Nanobody variants against a halobacterial ArsR family regulator

The surface this nanobody covers lies mostly along the C-terminal helix of its target, an ArsR family transcriptional regulator from Halobacteria. Exposed hydrophobic side chains sit there among glutamates, and the site extends onto a loop and helices nearer the N-terminus. Every structure and every effect reported here comes from computer prediction, not measurement.

Target sequence: MPTEIKRDGPENDDAYSDDAPLTHVFGESGKVKILSALLSERDHDLTISDIHKISGVARSTVYENIGELQEMGLVVKTRERGGSQMYQINTDNEIVDHISKVEELAFERLLELER

Starting nanobody: QVQLQESGGGLVQAGGSLRLSCAASGRTSSIYVMGWFRQAPGKEREFVAAISWLSGSTNYADSVKGRFTISRDNAKNTVYLQMNSLKPEDTAVYYCAAGTYYGGSGPQFYWGQGTQVTVSS

A model of the two together, with the target as the first chain:
Amino acid sequence: MPTEIKRDGPENDDAYSDDAPLTHVFGESGKVKILSALLSERDHDLTISDIHKISGVARSTVYENIGELQEMGLVVKTRERGGSQMYQINTDNEIVDHISKVEELAFERLLELER
Amino acid sequence: QVQLQESGGGLVQAGGSLRLSCAASGRTSSIYVMGWFRQAPGKEREFVAAISWLSGSTNYADSVKGRFTISRDNAKNTVYLQMNSLKPEDTAVYYCAAGTYYGGSGPQFYWGQGTQVTVSS
């Protein structure tokens, strides 16, 4: 059906990360939502505020999780902009490569289910 | 937003071949997957084939395995469906579809307007 469901709702919408392909595989934990947000913006680095807005995860939860994601090498600090630390998904990390493939395959399955 | 333009449909005799193309334009850097669906008169739309954008992984409906091949040209943002050994039951409108995801819009599916494929006995 060419006019089926759309998910391009308003900006700053927690529902976008709740519908991210990885959440259909792993659930809606804060860590999964944060990773999904960074992957959806893989070409850009993001502030904590950006991550909060895109992921729908409370700022406190972003702070709690970002350190572990860095320790695993999934996220890197890049630069500061206006006094804010920027973060980006680490595309040089093999774990990130595999997560990206899982995300892509999950999206492929979601497309198949659109019937 | 992504726009999809199909081409390559037409009339062909059973046993023949056609190649469908679907060119994507717009915000194509957010494409994760593209694929083909089809709908015959009086029937529900059905999945035909899909290809994952980064990995190139493919998947096919059982009814077309071995006869249809999906491929992509990422430089042209285009996917192809090579349809061989066509049967009258392949007659349908074929729709291109794309799945996109970026932080500003979330997951979305886009559809082309369709191209008619008619396979005569």
């Amino acid at each position: 059906m060419p006019t089926e469901i759309k998910r391009d709702g308003p900006e700053n919408d927690d529902a976008y990360s709740d519908d991210a392909p990885l959440t259909h595989v792993f659930g809606e934990s804060g860590k999964v939502k944060i990773l999904s947000a960074l992957l959806s913006e893989r070409d850009h680095d993001l502030t904590i505020s950006d991550i909060h807005k895109i992921s729908g995860v409370a700022r406190s939860t972003v702070y709690e999780n970002i350190g572990e994601l860095q320790e695993m090498g999934l996220v890197v600090k890049t630069r500061e902009r206006g006094g804010s630390q920027m973060y980006q998904i680490n595309t040089d990390n093999e774990i990130v490569d595999h997560i990206s493939k899982v995300e892509e395959l999950a999206f492929e399955r979601l497309l198949e289910l659109e019937r | 937003q992504v726009q999809l333009q199909e081409s390559g449909g037409g009339l062909v005799q059973a046993g023949g071949s056609l190649r469908l193309s679907c060119a994507a334009s717009g915000r194509t850097s957010s494409i994760y997957v593209m694929g083909w669906f089809r709908q015959a008169p009086g029937k529900e739309r059905e999945f035909v084939a899909a290809i994952s954008w980064l990995s190139g992984s493919t998947n096919y409906a059982d009814s077309v395995k071995g006869r249809f091949t999906i491929s992509r040209d990422n430089a042209k943002n285009t996917v192809y469906l090579q349809m061989n050994s066509l049967k009258p039951e392949d007659t349908a409108v074929y729709y291109c579809a794309a799945g996109t995801y970026y932080g500003g819009s979330g997951p979305q599916f886009y559809w082309g307007q369709g191209t008619q494929v008619t396979v005569s006995s």

Residues are numbered sequentially along each chain, without an antibody numbering scheme. In the starting complex, the binder's Val33 and Phe109 rest against the target's Phe107 and Leu111. CDR2 hydrogen-bonds to target Glu104, Glu108 and Glu112, CDR3 reaches across to target Asp19, Pro21 and Ser40, and framework residues cover the end of the helix. Each variant is made from the best design so far, called the parent, and compared with it. Replacements always refer to the binder.

Taken alone, the G99R variant is predicted to bind much less tightly than the parent. Gly99, in the binder's CDR3, only grazes target Phe107, and with arginine there the complex cannot be modelled reliably. Glycine has no side chain, so its sparse contact may conceal a space too tight for one.

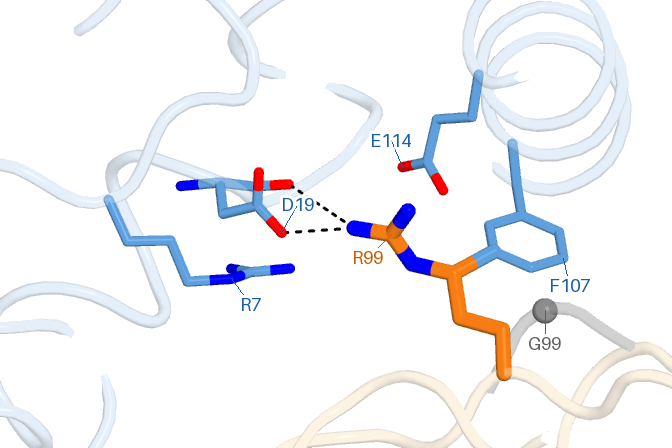
G99R with target Arg7, Asp19, Phe107 and Glu114, showing the old side chain in gray, the new one in orange and target residues in blue. The close-ups each come from a single predicted structure, whose polar contacts are dashed; the description keeps to bonds found in a majority of the models.

The T100D variant probably binds worse, by prediction. Thr100, the next CDR3 residue, also makes only glancing contact with target Phe107, and the aspartate version has no dependable binding geometry. A carboxylate may be poorly suited to an aromatic neighbour on an already acidic surface.

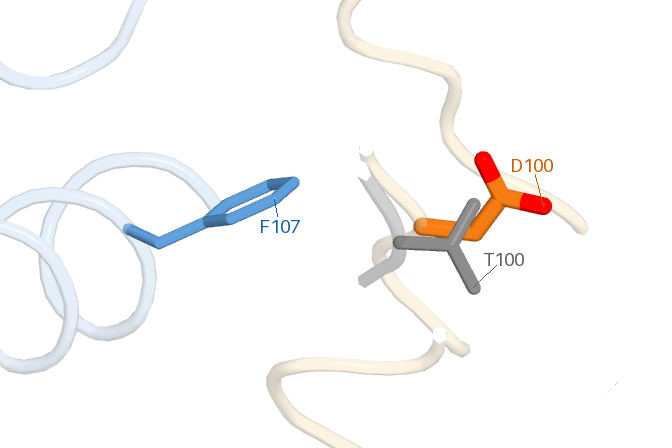
T100D with target Phe107.

The Y101L variant, built from the same parent, is computed to be neither stronger nor weaker. The binder's CDR3 Tyr101 lies against target Ala20, Pro21, Ser40 and Phe107, while leucine keeps only Pro21 and Phe107. Binder Gly103 loses its backbone hydrogen bond to target Ser40, and binder Tyr32 gains a bond to the backbone of target Leu39. Hydrophobic cover of the proline and phenylalanine seems sufficient, but the parent keeps tyrosine.

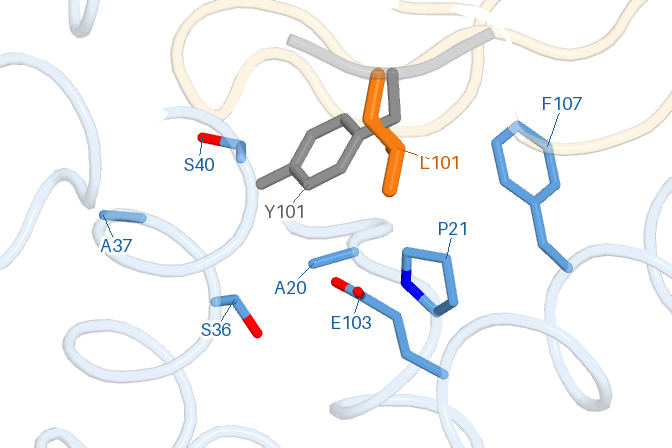
Y101L with target Ala20, Pro21, Ser40 and Phe107.

If G99W is introduced, the predicted effect on binding is impairment. An indole could in principle improve on glycine's faint contact with target Phe107, yet no credible complex emerges. Since aromatic and charged side chains both fare badly here, lack of room or a backbone shape that needs glycine is a likelier explanation than charge.

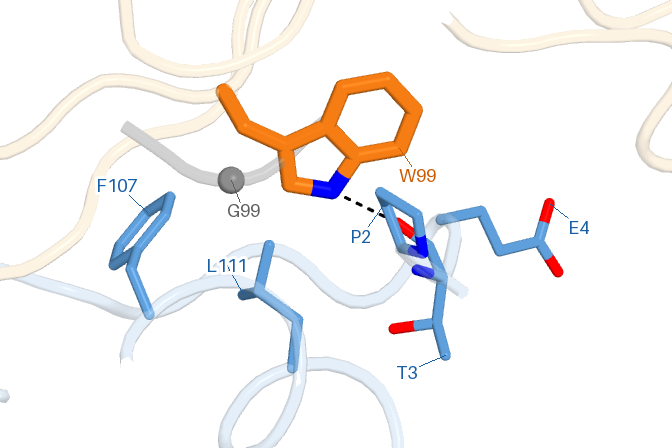
G99W with target Phe107 and Leu111.

The binder with L54I+S55G+Y101R is a weaker predicted hit than the parent. In the parent's CDR2, Leu54 and Ser55 both hydrogen-bond to target Glu104 through their backbones, and the serine adds its hydroxyl. The variant removes that hydroxyl and puts a charge where binder Tyr101 covers target Pro21 and Phe107. Its placement is too uncertain to read, and no single replacement can be blamed.

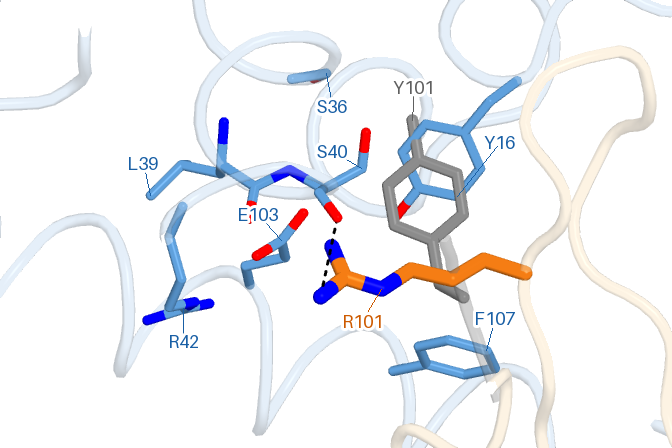
Y101R, from L54I+S55G+Y101R, with target Ser36, Ser40, Glu103 and Phe107.

On its own, P107I is expected to bind far more tightly than the parent. The binder's CDR3 Pro107 touches target Asp19 and Phe107. Isoleucine keeps these contacts, reaches target Ala20 and Pro21, and forms a backbone-to-backbone hydrogen bond with Asp19. The gain plausibly comes from filling the hydrophobic patch more fully, perhaps helped by a backbone NH that proline lacks. This variant becomes the parent.

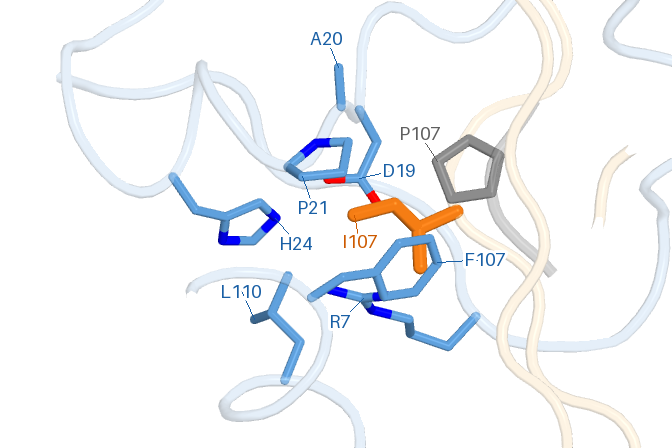
P107I with target Asp19, Ala20, Pro21 and Phe107.

The S52Y+S57G+G106T variant is predicted to bind much worse. In the parent, CDR2 Ser52 sits against target Glu104, both Ser52 and Ser57 hydrogen-bond to target Glu108, and CDR3 Gly106 skims target Ser17 and Asp19. The variant finds no reliable orientation. Losing both small hydroxyl groups and inserting a ring could disrupt the hold on Glu108, though the three effects cannot be separated.

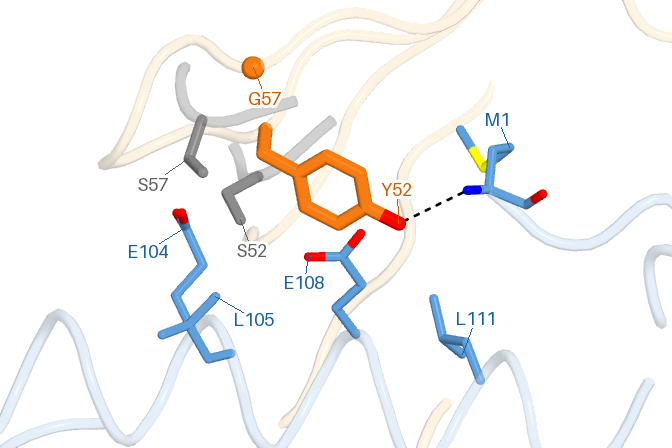
S52Y and S57G with target Glu104, Leu105 and Glu108.

The S52D variant, also built on the P107I parent, is modelled as the weaker binder. Aspartate forms a salt bridge with target Lys101, but gives up serine's hydrogen bond to target Glu108 and puts negative charge close to both Glu104 and Glu108. Binder Ala50 and Asn59 pick up contacts with Glu108. Repulsion from the glutamates apparently outweighs these gains.

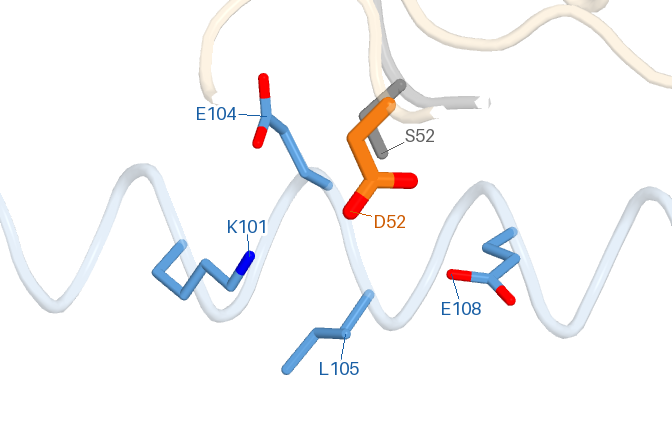
S52D with target Lys101, Glu104 and Glu108.

With N59F, the computed verdict for binding is essentially no change. The binder's Asn59, in CDR2, hydrogen-bonds to target Glu112, whereas phenylalanine leans on target Leu105 and Glu108. Binder Ser52 also loses its bond to Glu108. Added nonpolar contact seems to offset the lost polar contacts, and asparagine stays.

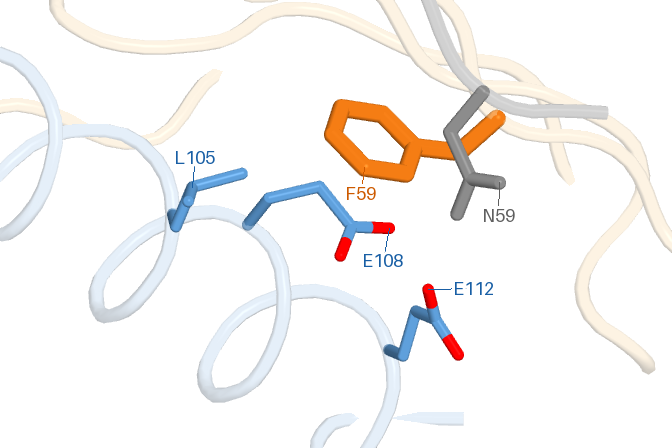
N59F with target Leu105, Glu108 and Glu112.

The binder with S52G is a stronger predicted hit than the parent. Serine's side-chain contacts with target Glu104 and Glu108 give way to a hydrogen bond from the glycine backbone to Glu108. Binder Trp53 gains a backbone bond to Glu104, while in CDR3, binder Gly104 loses one to target Ile54. Removing the side chain may let CDR2 present its backbone to the carboxylates a little differently. S52G is carried forward.

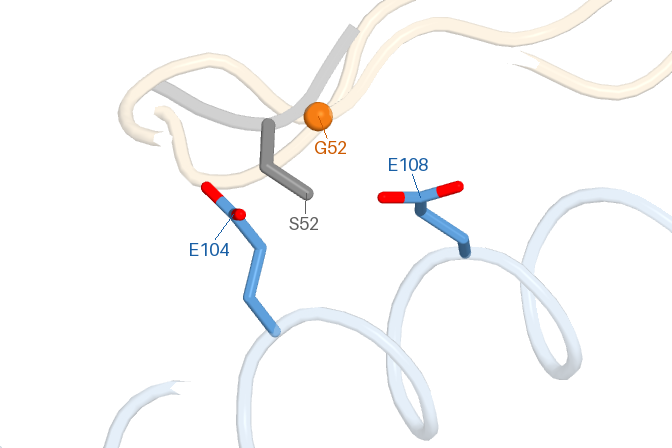
S52G with target Glu104 and Glu108.

Taken together, Y32R+Y102R+G103A may well bind more tightly than the parent, according to the prediction. In CDR1, Arg32 keeps tyrosine's contact with target Phe107 but not with Glu103. In CDR3, Tyr102 merely rests on target Glu41, whereas Arg102 forms a salt bridge with it and hydrogen-bonds to the backbone of target Asp8. Ala103 retains the backbone bond to target Ser40 and adds contact with Ala37.

Elsewhere, binder Ser55 gains a bond to target Lys101, binder Tyr101 leaves Ser40, and binder Ile107 loses its backbone bond to target Asp19. Positive charge should suit this acidic target, but the credit belongs to the set. All three replacements enter the parent.

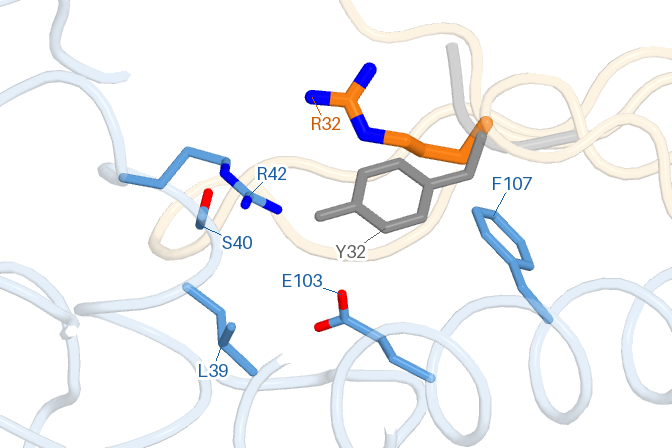
Y32R, from Y32R+Y102R+G103A, with target Leu39, Ser40, Glu103 and Phe107.

The G52S variant is predicted to bind about equally. Restored serine touches target Glu104 and Glu108 and hydrogen-bonds to the latter, while binder Trp53 and Leu54 lose their backbone bonds to Glu104. Glycine's earlier advantage does not show in this background, so either small residue appears workable. The parent keeps glycine.

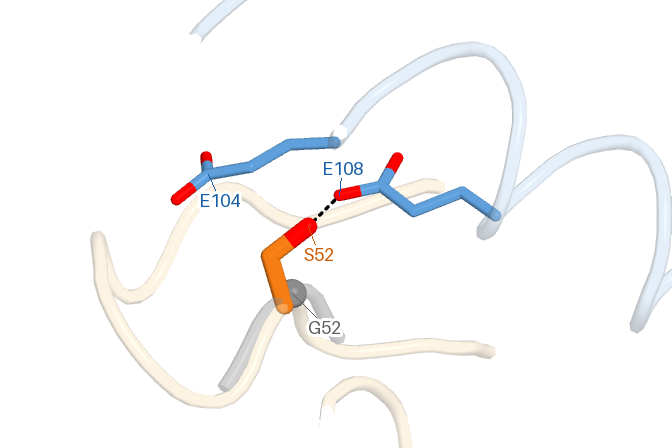
G52S with target Glu104 and Glu108.

The G99Q variant, made from this same parent, is by far the weaker binder in the prediction. Where glycine just brushes target Phe107, glutamine leaves no trustworthy model of the complex. A neutral, flexible side chain thus joins arginine and tryptophan, supporting the inference that this position has little room to spare.

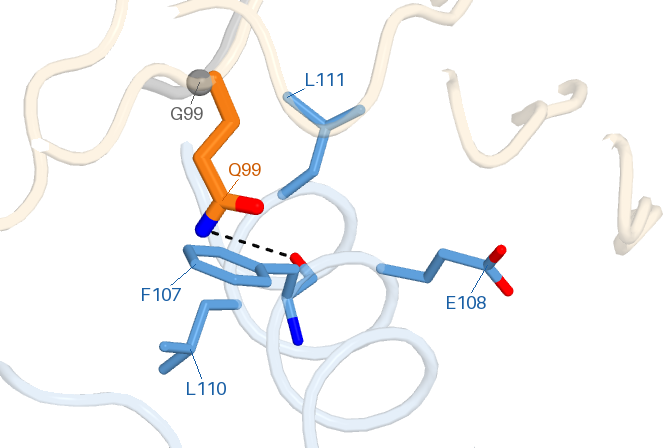
G99Q with target Phe107, Glu108, Leu110 and Leu111.

If V33L+L54I+G104S is introduced, the predicted result is severe impairment. The binder shifts on the target. CDR1 Val33 contacts target Phe107, Glu108 and Leu111, but leucine trades Leu111 for Met1. Binder Ile54 keeps the backbone bond to target Glu104 and adds contacts with Ser100 and Lys101. Binder Ser104 has no stable contact, whereas Gly104 bonded to the backbone of target Ser17. CDR2 also loses hydrogen bonds to target Glu108 and Lys101. Which replacement drives the shift is unresolved.

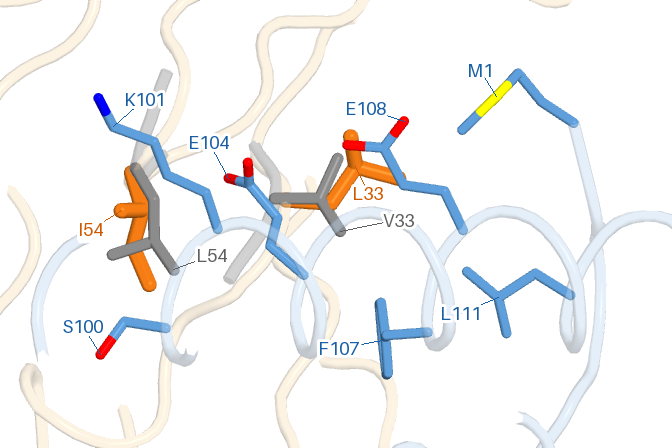
V33L and L54I with target Met1, Lys101, Glu104, Phe107 and Leu111, with the old binder laid onto the new pose.

The binder with V33L+A97T+I107T is a much weaker predicted hit, and it too sits differently. Binder Leu33 again misses target Leu111, although Thr97 in CDR3 contacts it more fully than alanine did. Binder Thr107 makes a backbone bond to target Asp19 but, of isoleucine's hydrophobic contacts, keeps only Phe107. Binder Gly52, Ser55 and Ser57 lose bonds to target Glu108 or Lys101, despite new contacts from binder Asn59 and Tyr101. Both the longer residue at 33 and the thinner hydrophobic cover at 107 are plausible causes.

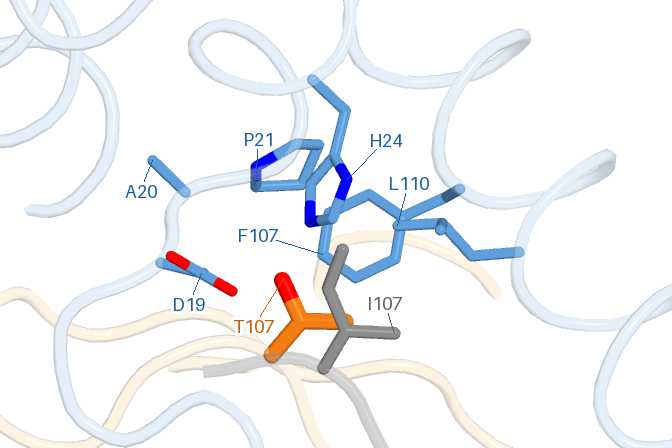
I107T, from V33L+A97T+I107T, with target Asp19, Ala20, Pro21 and Phe107.

As a set, G35D+A50R+L54W is expected to bind far less tightly than the parent. The binder's Gly35 in CDR1 and Ala50 in CDR2 lie just within reach of target Leu111. Asp35 finds no consistent partner, and Arg50 only skirts target Glu108 and Leu111. Binder Trp54 keeps the backbone bond to target Glu104 and meets Arg42 as the binder moves. Binder Val33 and Phe37 lose Leu111, and Phe47 loses target Glu112. Charges beside the leucine may dislodge this hydrophobic contact, though the tryptophan could also contribute.

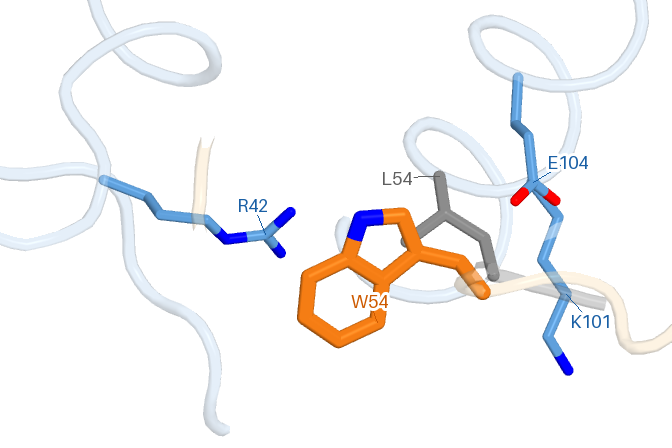
L54W, from G35D+A50R+L54W, with target Arg42, Lys101 and Glu104, with the old binder laid onto the new pose.

The V33Y variant binds much worse, according to the prediction. Tyrosine keeps valine's contacts with target Phe107, Glu108 and Leu111 and adds a hydrogen bond to Glu108, as does binder Asn59. However, binder Gly52, Trp53 and Leu54 all lose their backbone bonds to target Glu108 or Glu104. The larger side chain probably keeps CDR2 from seating properly, which would also fit both V33L variants.

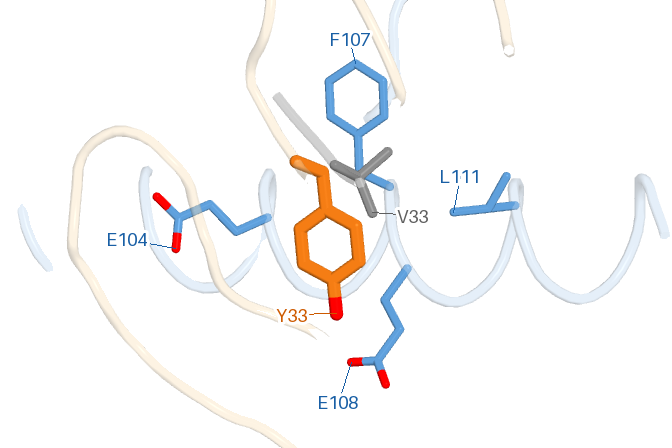
V33Y with target Glu104, Phe107, Glu108 and Leu111.

The best design overall carries Y32R+S52G+Y102R+G103A+P107I. Its interface is modelled with confidence, and it is predicted to bind far better than the starting nanobody.

Final sequence: QVQLQESGGGLVQAGGSLRLSCAASGRTSSIRVMGWFRQAPGKEREFVAAIGWLSGSTNYADSVKGRFTISRDNAKNTVYLQMNSLKPEDTAVYYCAAGTYRAGSGIQFYWGQGTQVTVSS

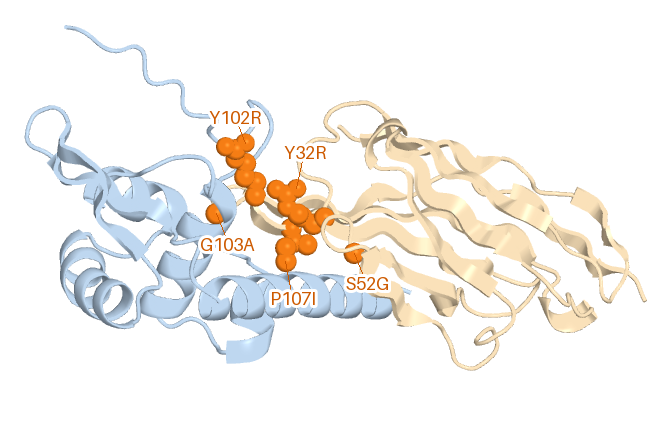
The whole final complex, with the target in pale blue, the binder in pale orange and side chains that differ from the start as orange spheres.

The predictions favor close-fitting hydrophobic cover of the target's Phe107, Leu111 and Pro21. On the binder, that means a compact valine at 33, isoleucine at 107, and tyrosine or leucine at 101. Binder Phe109 and the framework residues Phe37, Arg45, Phe47 and Trp111 cover the end of the helix, though none is varied here.

Around that core, the predictions favor hydrogen-bond donors for the target's glutamates. Glycine or serine at binder position 52 suits a CDR2 loop that holds target Glu104 and Glu108 through its backbone and the serines at 55 and 57, while position 59 accepts asparagine or phenylalanine. Arginines at binder positions 32 and 102 with alanine at 103 are favored as a group, with Arg102 pairing with target Glu41.

The changes to avoid, by the same predictions, are large side chains in place of binder Gly99, extra bulk at 33, and aspartate at 52 or 100. Charges at binder positions 35 and 50, beside target Leu111, are also suspect, though seen only in combination. A new contact appears to be worth little on this target if it unseats CDR2 from the glutamates or uncovers the hydrophobic face of the helix.